Editing a minibinder against a four-helix bundle protein

The target, a four-helix bundle protein: MSGVYARNRHLSAQKYFALALEIRAEITKKVTTKQLPKSYRFVFAVPMAETARSLVMNLVKADAFYPNTARNVEERKRFMTLAIADCNQLLQDLQCLKSLNSNISLSWFETLIQNVDDDIKLIKGARSGVKLIGKG

The starting binder, 91 residues long: GYEEIYKKFEKKLEEVIENKDKYPSRKAYIDAVEDAVYDYIWDVFLKNFKEVKEARGLIDDDDMETQDVQLELAKAGAKLAQEIISEIFSN

Modelled complex:
Amino acid sequence: MSGVYARNRHLSAQKYFALALEIRAEITKKVTTKQLPKSYRFVFAVPMAETARSLVMNLVKADAFYPNTARNVEERKRFMTLAIADCNQLLQDLQCLKSLNSNISLSWFETLIQNVDDDIKLIKGARSGVKLIGKG
Amino acid sequence: GYEEIYKKFEKKLEEVIENKDKYPSRKAYIDAVEDAVYDYIWDVFLKNFKEVKEARGLIDDDDMETQDVQLELAKAGAKLAQEIISEIFSN
Repeated sequence: MSGVYARNRHLSAQKYFALALEIRAEITKKVTTKQLPKSYRFVFAVPMAETARSLVMNLVKADAFYPNTARNVEERKRFMTLAIADCNQLLQDLQCLKSLNSNISLSWFETLIQNVDDDIKLIKGARSGVKLIGKG
Repeated sequence: GYEEIYKKFEKKLEEVIENKDKYPSRKAYIDAVEDAVYDYIWDVFLKNFKEVKEARGLIDDDDMETQDVQLELAKAGAKLAQEIISEIFSN
């Protein structure tokens, strides 16, 4: 029986990161989707894909700060906060895009919006769980 | 190839400009010009993305390297579209 404590958990095993990757993948696919006019793909979907990449990268950056010092705890939390801000940006962009184009599949939009909202909650939970580890 | 994509765009753009007076408003005309440019940029983007994926052996569109390539090429396309549109309307 393996130990209960997982000191060296990989970022890829974290639910909040897995969901961020899914969000990025779905938004990136919209750049190529026929459901959007081509201008909307470049005007809206490309900036959204940039924000989705930023979401993922801010979580990667947070992970780089092992919480063995108070400064690293602070930086880890700061990058998680920036990831939450990226999620909030995506929510506004998705709702704006939905209001501008009634021809887009509502179920896909609602699923993606729900995933972003869920990831905010998961990242907030992960951020509140960041604590000083070891003898920093 | 790229020459065929450009010739298709050139023909479409000439058609839009020649029929300028048939549009119901200046906005409708501008939209038609922009649509022609974005159709062109889309075709260039698709071809370029396919070629880069083949050159780098990128198979899984969901991995981060492929997504980074796609985003960088799409950003370059968006920039080029704006430059072309600006040139067309610069008198």

The site lies on the target's helices, where nonpolar Val31, Phe42, Val46 and Ala49 sit among charged Arg24, Lys38, Arg41, Glu50 and Arg53. The binder faces it with helices 2 and 3. All structures here are computed, and every binding outcome comes from a prediction of the interface, not a measurement. Each round edits the template, the best binder so far.

Problem 1. What follows from changing isoleucine 5 to phenylalanine in helix 1 and glycine 77 to alanine in helix 3?

Solution. The pair is expected to help, and both edits enter the template. Position 5 makes no lasting target contact in either form. Ala77 rests against target Phe42, which glycine only grazes, and binder Ala74 gains contact with target Val46. The added methyl plausibly improves packing, though neither edit is tested alone.

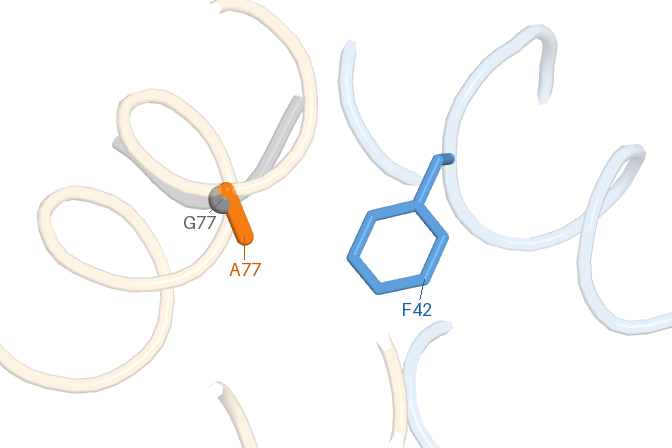
Glycine 77 to alanine beside target Phe42, with the old residue gray, the new orange and the target blue. In every panel, a dashed line is a polar contact in that particular model; the text goes by what most predictions agree on, which may be fewer bonds.

Problem 2. How does tyrosine 38 to glutamine, in helix 2, fare?

Solution. It gives a poorer predicted binder, so the template stands. Glutamine still meets target Ser39 and Phe42 but loses target Lys38. Despite new contacts nearby, the ring's broad surface seems hard to replace.

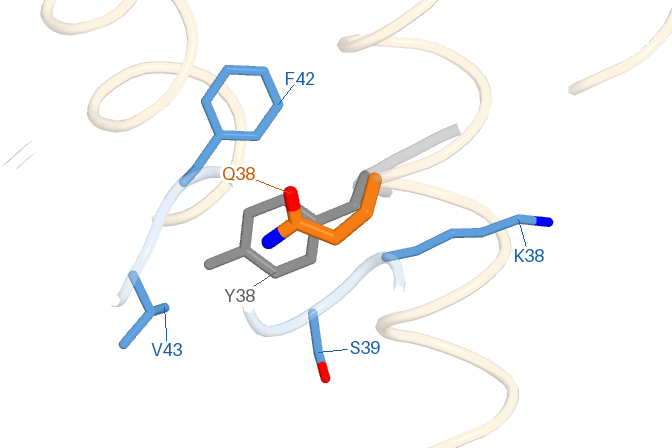
Tyrosine 38 to glutamine, with target Lys38, Ser39, Phe42 and Val43.

Problem 3. What does phenylalanine 45 to methionine, in helix 2, do?

Solution. It is expected to hurt greatly and is dropped. Phenylalanine spans target Val31, Thr32 and Phe42, whereas methionine reaches only Phe42. A slim, flexible chain apparently cannot cover this patch.

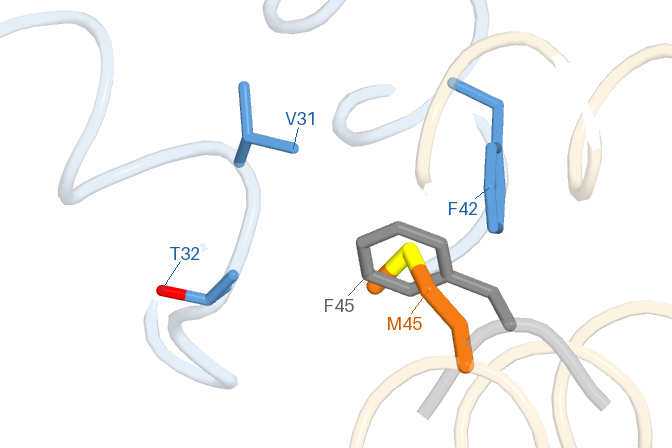
Phenylalanine 45 to methionine, with target Val31, Thr32 and Phe42.

Problem 4. What about leucine 71 to histidine, in helix 3?

Solution. The design is far less likely to bind, by the model, and is set aside. Leucine lies against target Ala49, Glu50 and Arg53, and a polar ring may suit their hydrocarbon portions poorly. The variant cannot be placed reliably, so its contacts are unknown.

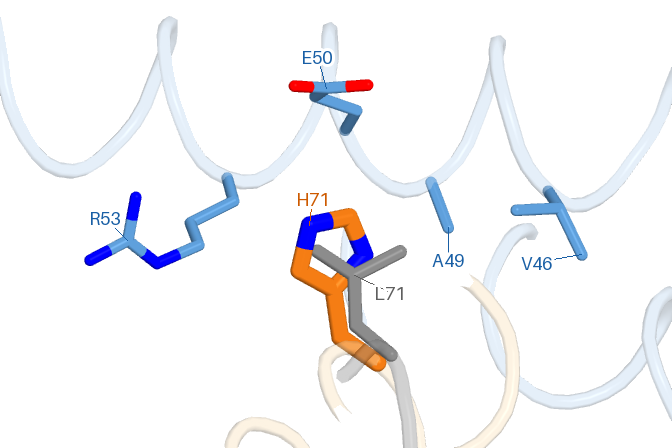
Leucine 71 to histidine, with target Ala49, Glu50 and Arg53.

Problem 5. How do aspartate 68 to glutamate and glutamine 70 to glutamate, both in helix 3, fare?

Solution. They are expected to hurt, and neither is kept. Glu68 preserves the salt bridges to target Arg24 and Arg53. Position 70 trades a hydrogen bond to the backbone of target Thr28 for contact with Thr32, and binder Gln67 lets go of target Arg24. The lost hydrogen bonds may matter, but either edit could be responsible.

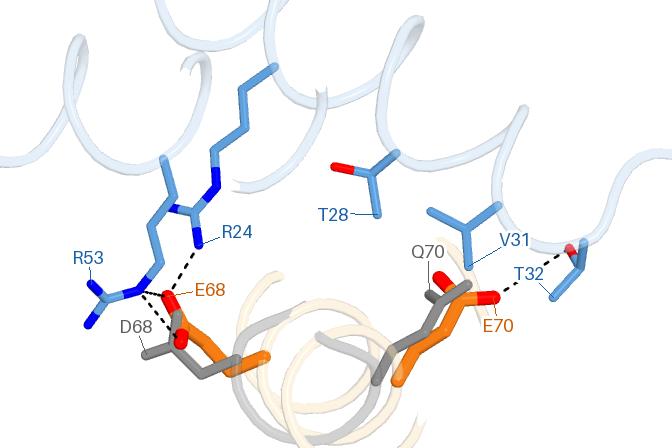
Aspartate 68 and glutamine 70 to glutamate, with target Arg24, Thr28, Thr32 and Arg53.

Problem 6. What comes of tyrosine 38 to methionine with leucine 71 to aspartate?

Solution. The result is a far poorer predicted binder, and the template stays. No dependable bound arrangement emerges. Removing the ring beside target Phe42 and putting a negative charge near target Glu50 are both plausible costs.

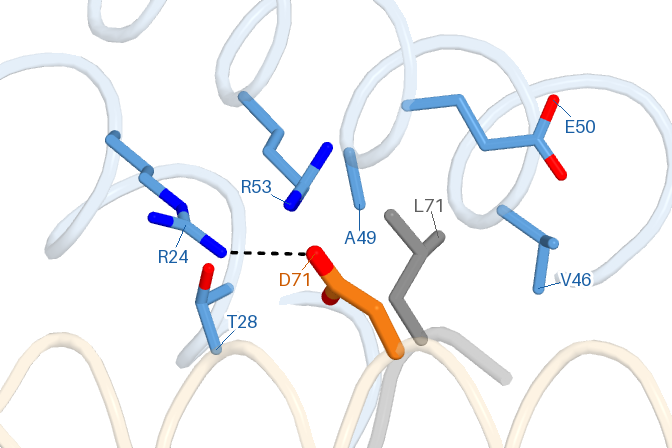
Leucine 71 to aspartate, with target Ala49, Glu50 and Arg53.

Problem 7. What does tryptophan 42 to histidine, in helix 2, do?

Solution. It is expected to hurt and is not kept. Tryptophan touches target Val31, Thr32, Lys38, Arg41 and Phe42. Histidine retains only Arg41 and Phe42, adding a hydrogen bond to that arginine, which seemingly cannot make up for the smaller ring.

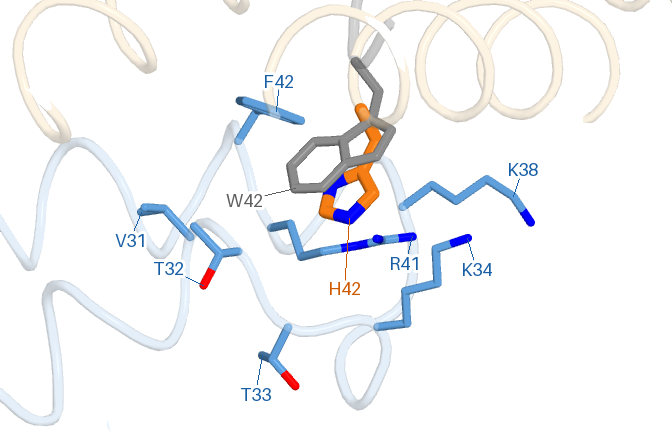
Tryptophan 42 to histidine, with target Thr32, Lys38, Arg41 and Phe42.

Problem 8. What about tryptophan 42 to leucine with glutamine 67 to aspartate, the latter in helix 3?

Solution. By the model, this design is far less likely to bind, and it is discarded. In the template, Gln67 hydrogen-bonds to target Arg24 and leans on target Thr28. The variant has no trustworthy placement, so contacts cannot apportion the damage.

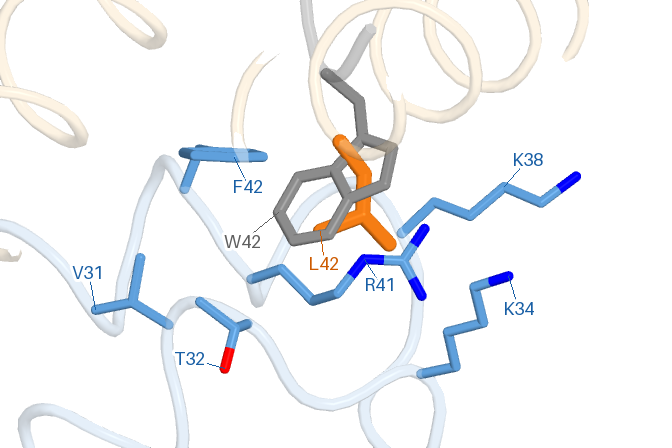
Tryptophan 42 to leucine, with target Val31, Lys38, Arg41 and Phe42.

Problem 9. How does tryptophan 42 to leucine fare alone?

Solution. It makes a far poorer predicted binder, leaving the template unchanged. Of tryptophan's partners, leucine keeps only target Phe42. This edit thus suffices for a large loss, suggesting that the position needs aromatic breadth as well as hydrophobicity.

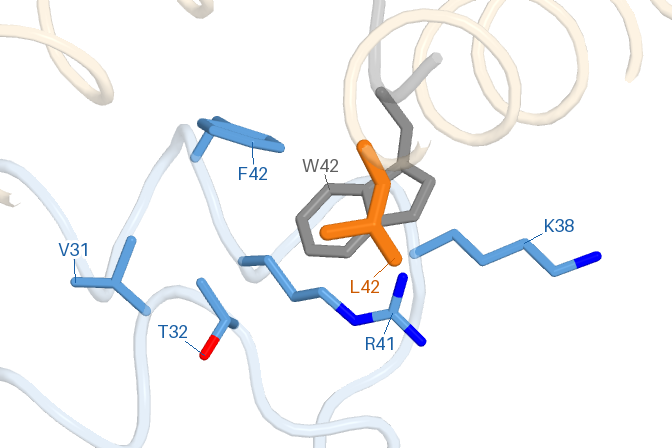
Tryptophan 42 to leucine, with target Thr32, Lys38, Arg41 and Phe42.

Problem 10. What follows from methionine 64 to phenylalanine and leucine 71 to phenylalanine, both in helix 3?

Solution. The pair is expected to hurt greatly and is dropped. Met64 only brushes target Leu21, Arg24, Val56 and Met57, and where the variant sits is uncertain. A ring may be too bulky for Leu71's place, but the edits are not separated.

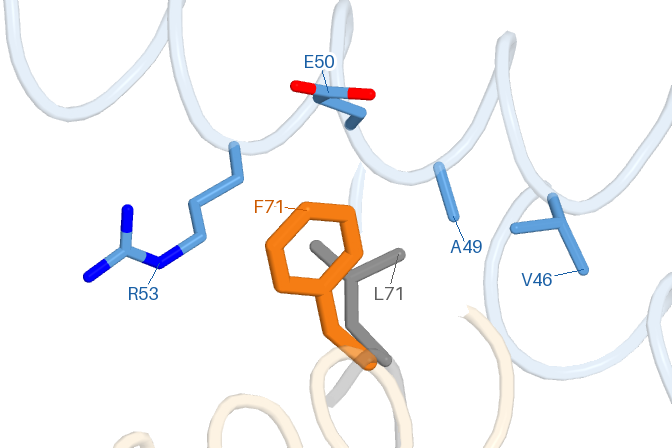
Leucine 71 to phenylalanine, with target Ala49, Glu50 and Arg53.

Problem 11. What do aspartate 68 to alanine and alanine 77 to valine do?

Solution. They leave the design far less likely to bind, by the model, and are not adopted. Ala68 forfeits the salt bridges to target Arg24 and Arg53, and binder Gln67 also loses Arg24. Val77 still meets target Phe42. Lost charge pairing is a likely cause, though valine's bulk may contribute.

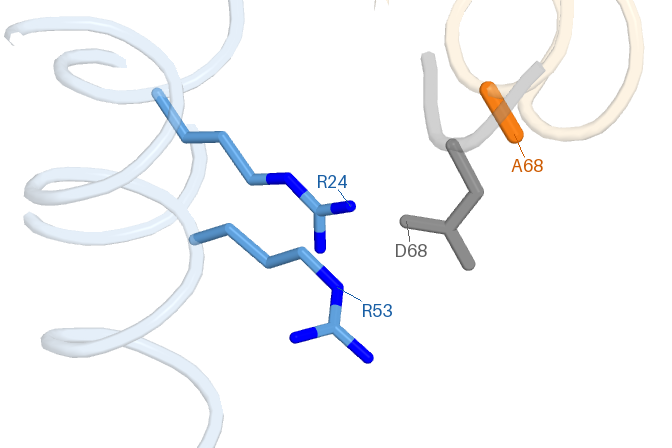
Aspartate 68 to alanine, with target Arg24 and Arg53.

Problem 12. What about phenylalanine 45 to leucine?

Solution. This is a far poorer predicted binder, so Phe45 stays. Like methionine, leucine holds target Phe42 but misses Val31 and Thr32, again suggesting that the ring's reach matters.

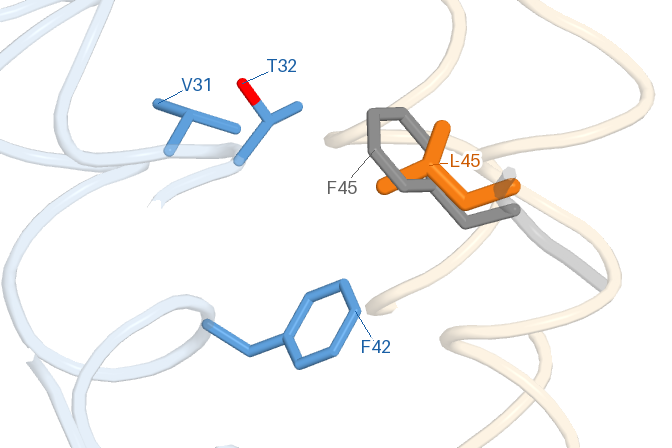
Phenylalanine 45 to leucine, with target Val31, Thr32 and Phe42.

Problem 13. How does methionine 64 to phenylalanine fare with leucine 71 to glutamate?

Solution. Together they are expected to hurt greatly, and neither is kept. Phe64 settles against target Leu21. Glu71 forms a salt bridge with target Arg24 and retains Ala49 and Arg53, but loses Glu50. Burying a charge may cost more than the bridge returns, although Phe64 could share the blame.

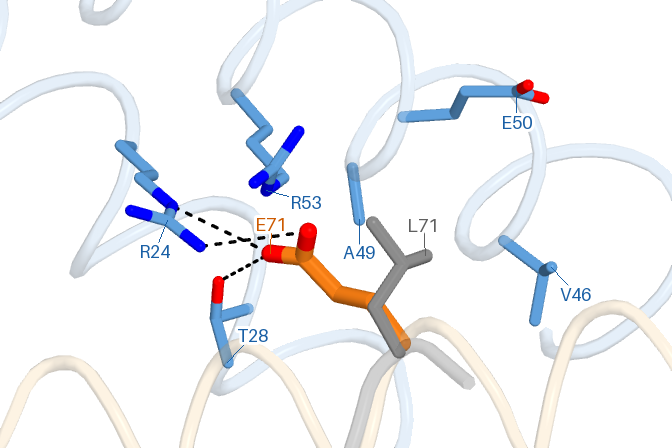
Leucine 71 to glutamate, with target Arg24, Ala49, Glu50 and Arg53.

Problem 14. What does lysine 75 to leucine, in helix 3, do?

Solution. It yields a better predicted binder, which becomes the template. Leucine gives up lysine's salt bridge to target Glu50, yet still lies against that residue and adds target Val46. Nonpolar packing appears to be worth more here than the charge pair.

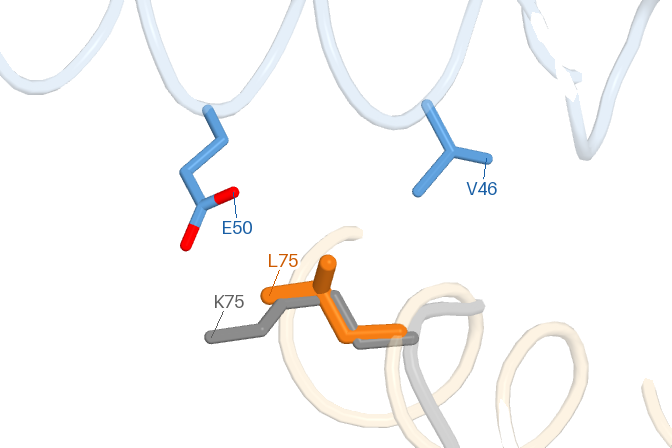
Lysine 75 to leucine, with target Val46 and Glu50.

Problem 15. What comes of tyrosine 38 to phenylalanine with leucine 75 to isoleucine?

Solution. The design is far less likely to bind, by the model, and the template holds. Phe38 keeps target Ser39 and Phe42 but loses Lys38 and Val43, while Ile75 loses target Val46. The missing hydroxyl, the shifted branch point or both may spoil the fit.

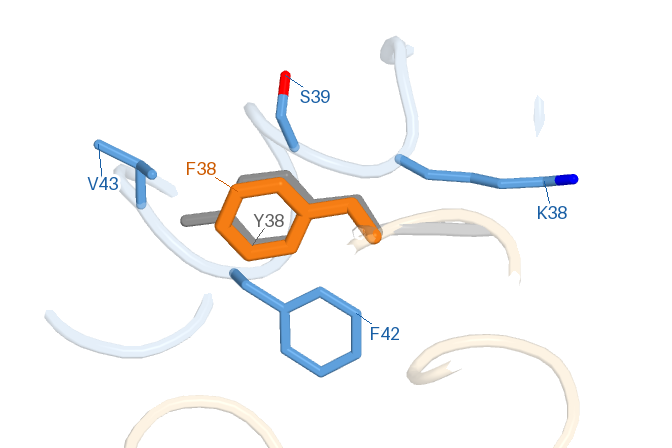
Tyrosine 38 to phenylalanine, with target Lys38, Ser39, Phe42 and Val43.

Problem 16. How does tryptophan 42 to tyrosine fare?

Solution. It is expected to help and joins the template. Tyrosine preserves the contacts with target Thr32, Lys38, Arg41 and Phe42 and adds a hydrogen bond to Arg41. Elsewhere, binder Phe45 gains target Val31, and binder Gln70 loses its bond to target Thr28. Tyrosine seems to combine tryptophan's coverage with histidine's hydrogen bonding.

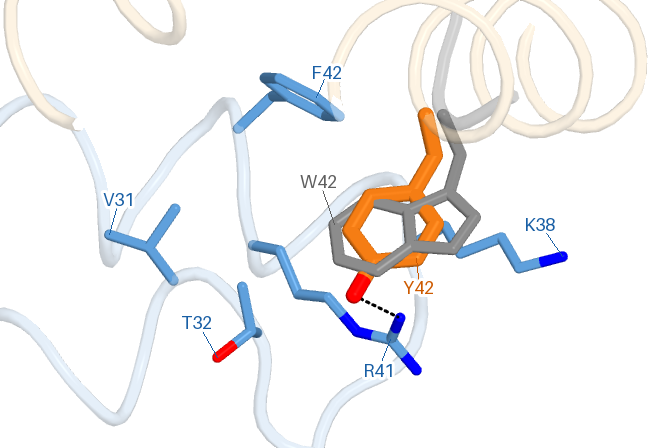
Tryptophan 42 to tyrosine, with target Thr32, Lys38, Arg41 and Phe42.

Problem 17. What about phenylalanine 45 to isoleucine with methionine 64 to isoleucine?

Solution. They make a far poorer predicted binder and are dropped. The model settles on no convincing complex. Losing the ring against target Val31 and Phe42 fits the earlier results at position 45, but Ile64's share is unknown.

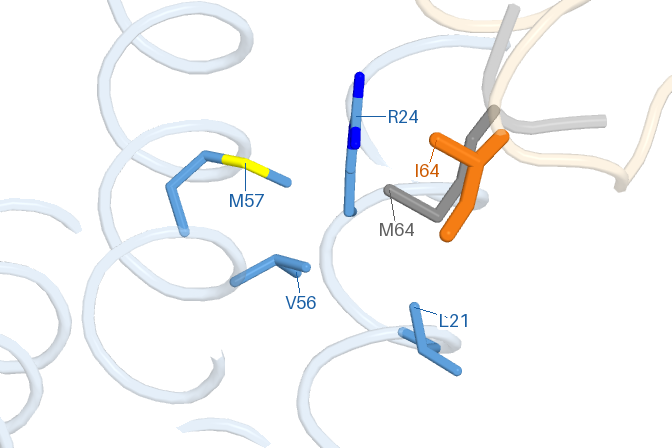
Methionine 64 to isoleucine, with target Leu21, Arg24, Val56 and Met57.

Problem 18. What does isoleucine 41 to phenylalanine, in helix 2, do?

Solution. It is expected to hurt, so Ile41 stays. Isoleucine sits against target Phe42, which the new ring merely skims. Binder Phe45 also loses that residue, and binder Tyr38 loses target Lys38. The larger side chain may unsettle its neighbours.

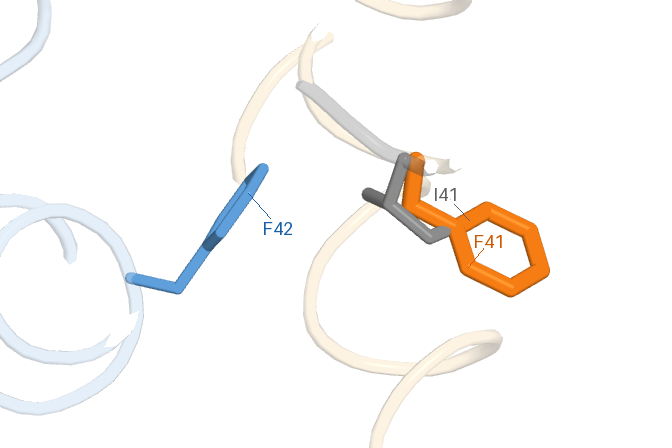
Isoleucine 41 to phenylalanine, with target Phe42.

The best design overall, a far better predicted binder than the start, carries isoleucine 5 to phenylalanine, tryptophan 42 to tyrosine, lysine 75 to leucine and glycine 77 to alanine: GYEEFYKKFEKKLEEVIENKDKYPSRKAYIDAVEDAVYDYIYDVFLKNFKEVKEARGLIDDDDMETQDVQLELALAAAKLAQEIISEIFSN

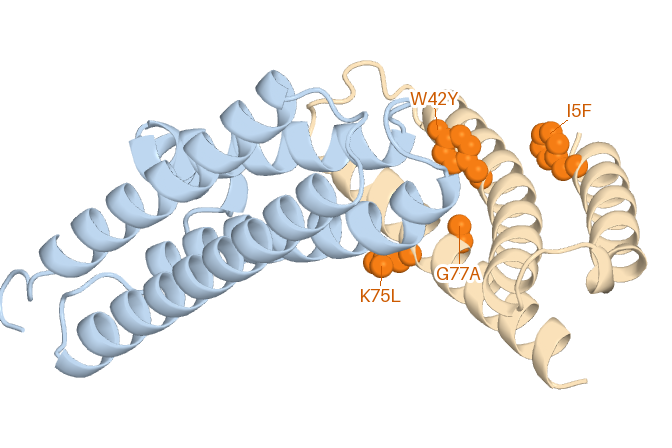
The final complex, with the target pale blue, the binder pale orange and side chains that differ from the start as orange spheres.

On binder helix 2, the predictions favor aromatic rings around target Phe42: Tyr38, Phe45 and a large ring at 42, preferably tyrosine, which also hydrogen-bonds to target Arg41. Ile41 completes that cluster. On helix 3, they favor Leu71 against target Ala49, Leu75 against target Val46 and small Ala77 against target Phe42, with acidic Asp68 pairing with target Arg24 and Arg53.

They argue against nonaromatic side chains at binder positions 38, 42 and 45, phenylalanine at 41 and histidine at 71. On the evidence of paired edits, they also disfavor an acid or a bulky ring at 71 and removing the charge at 68.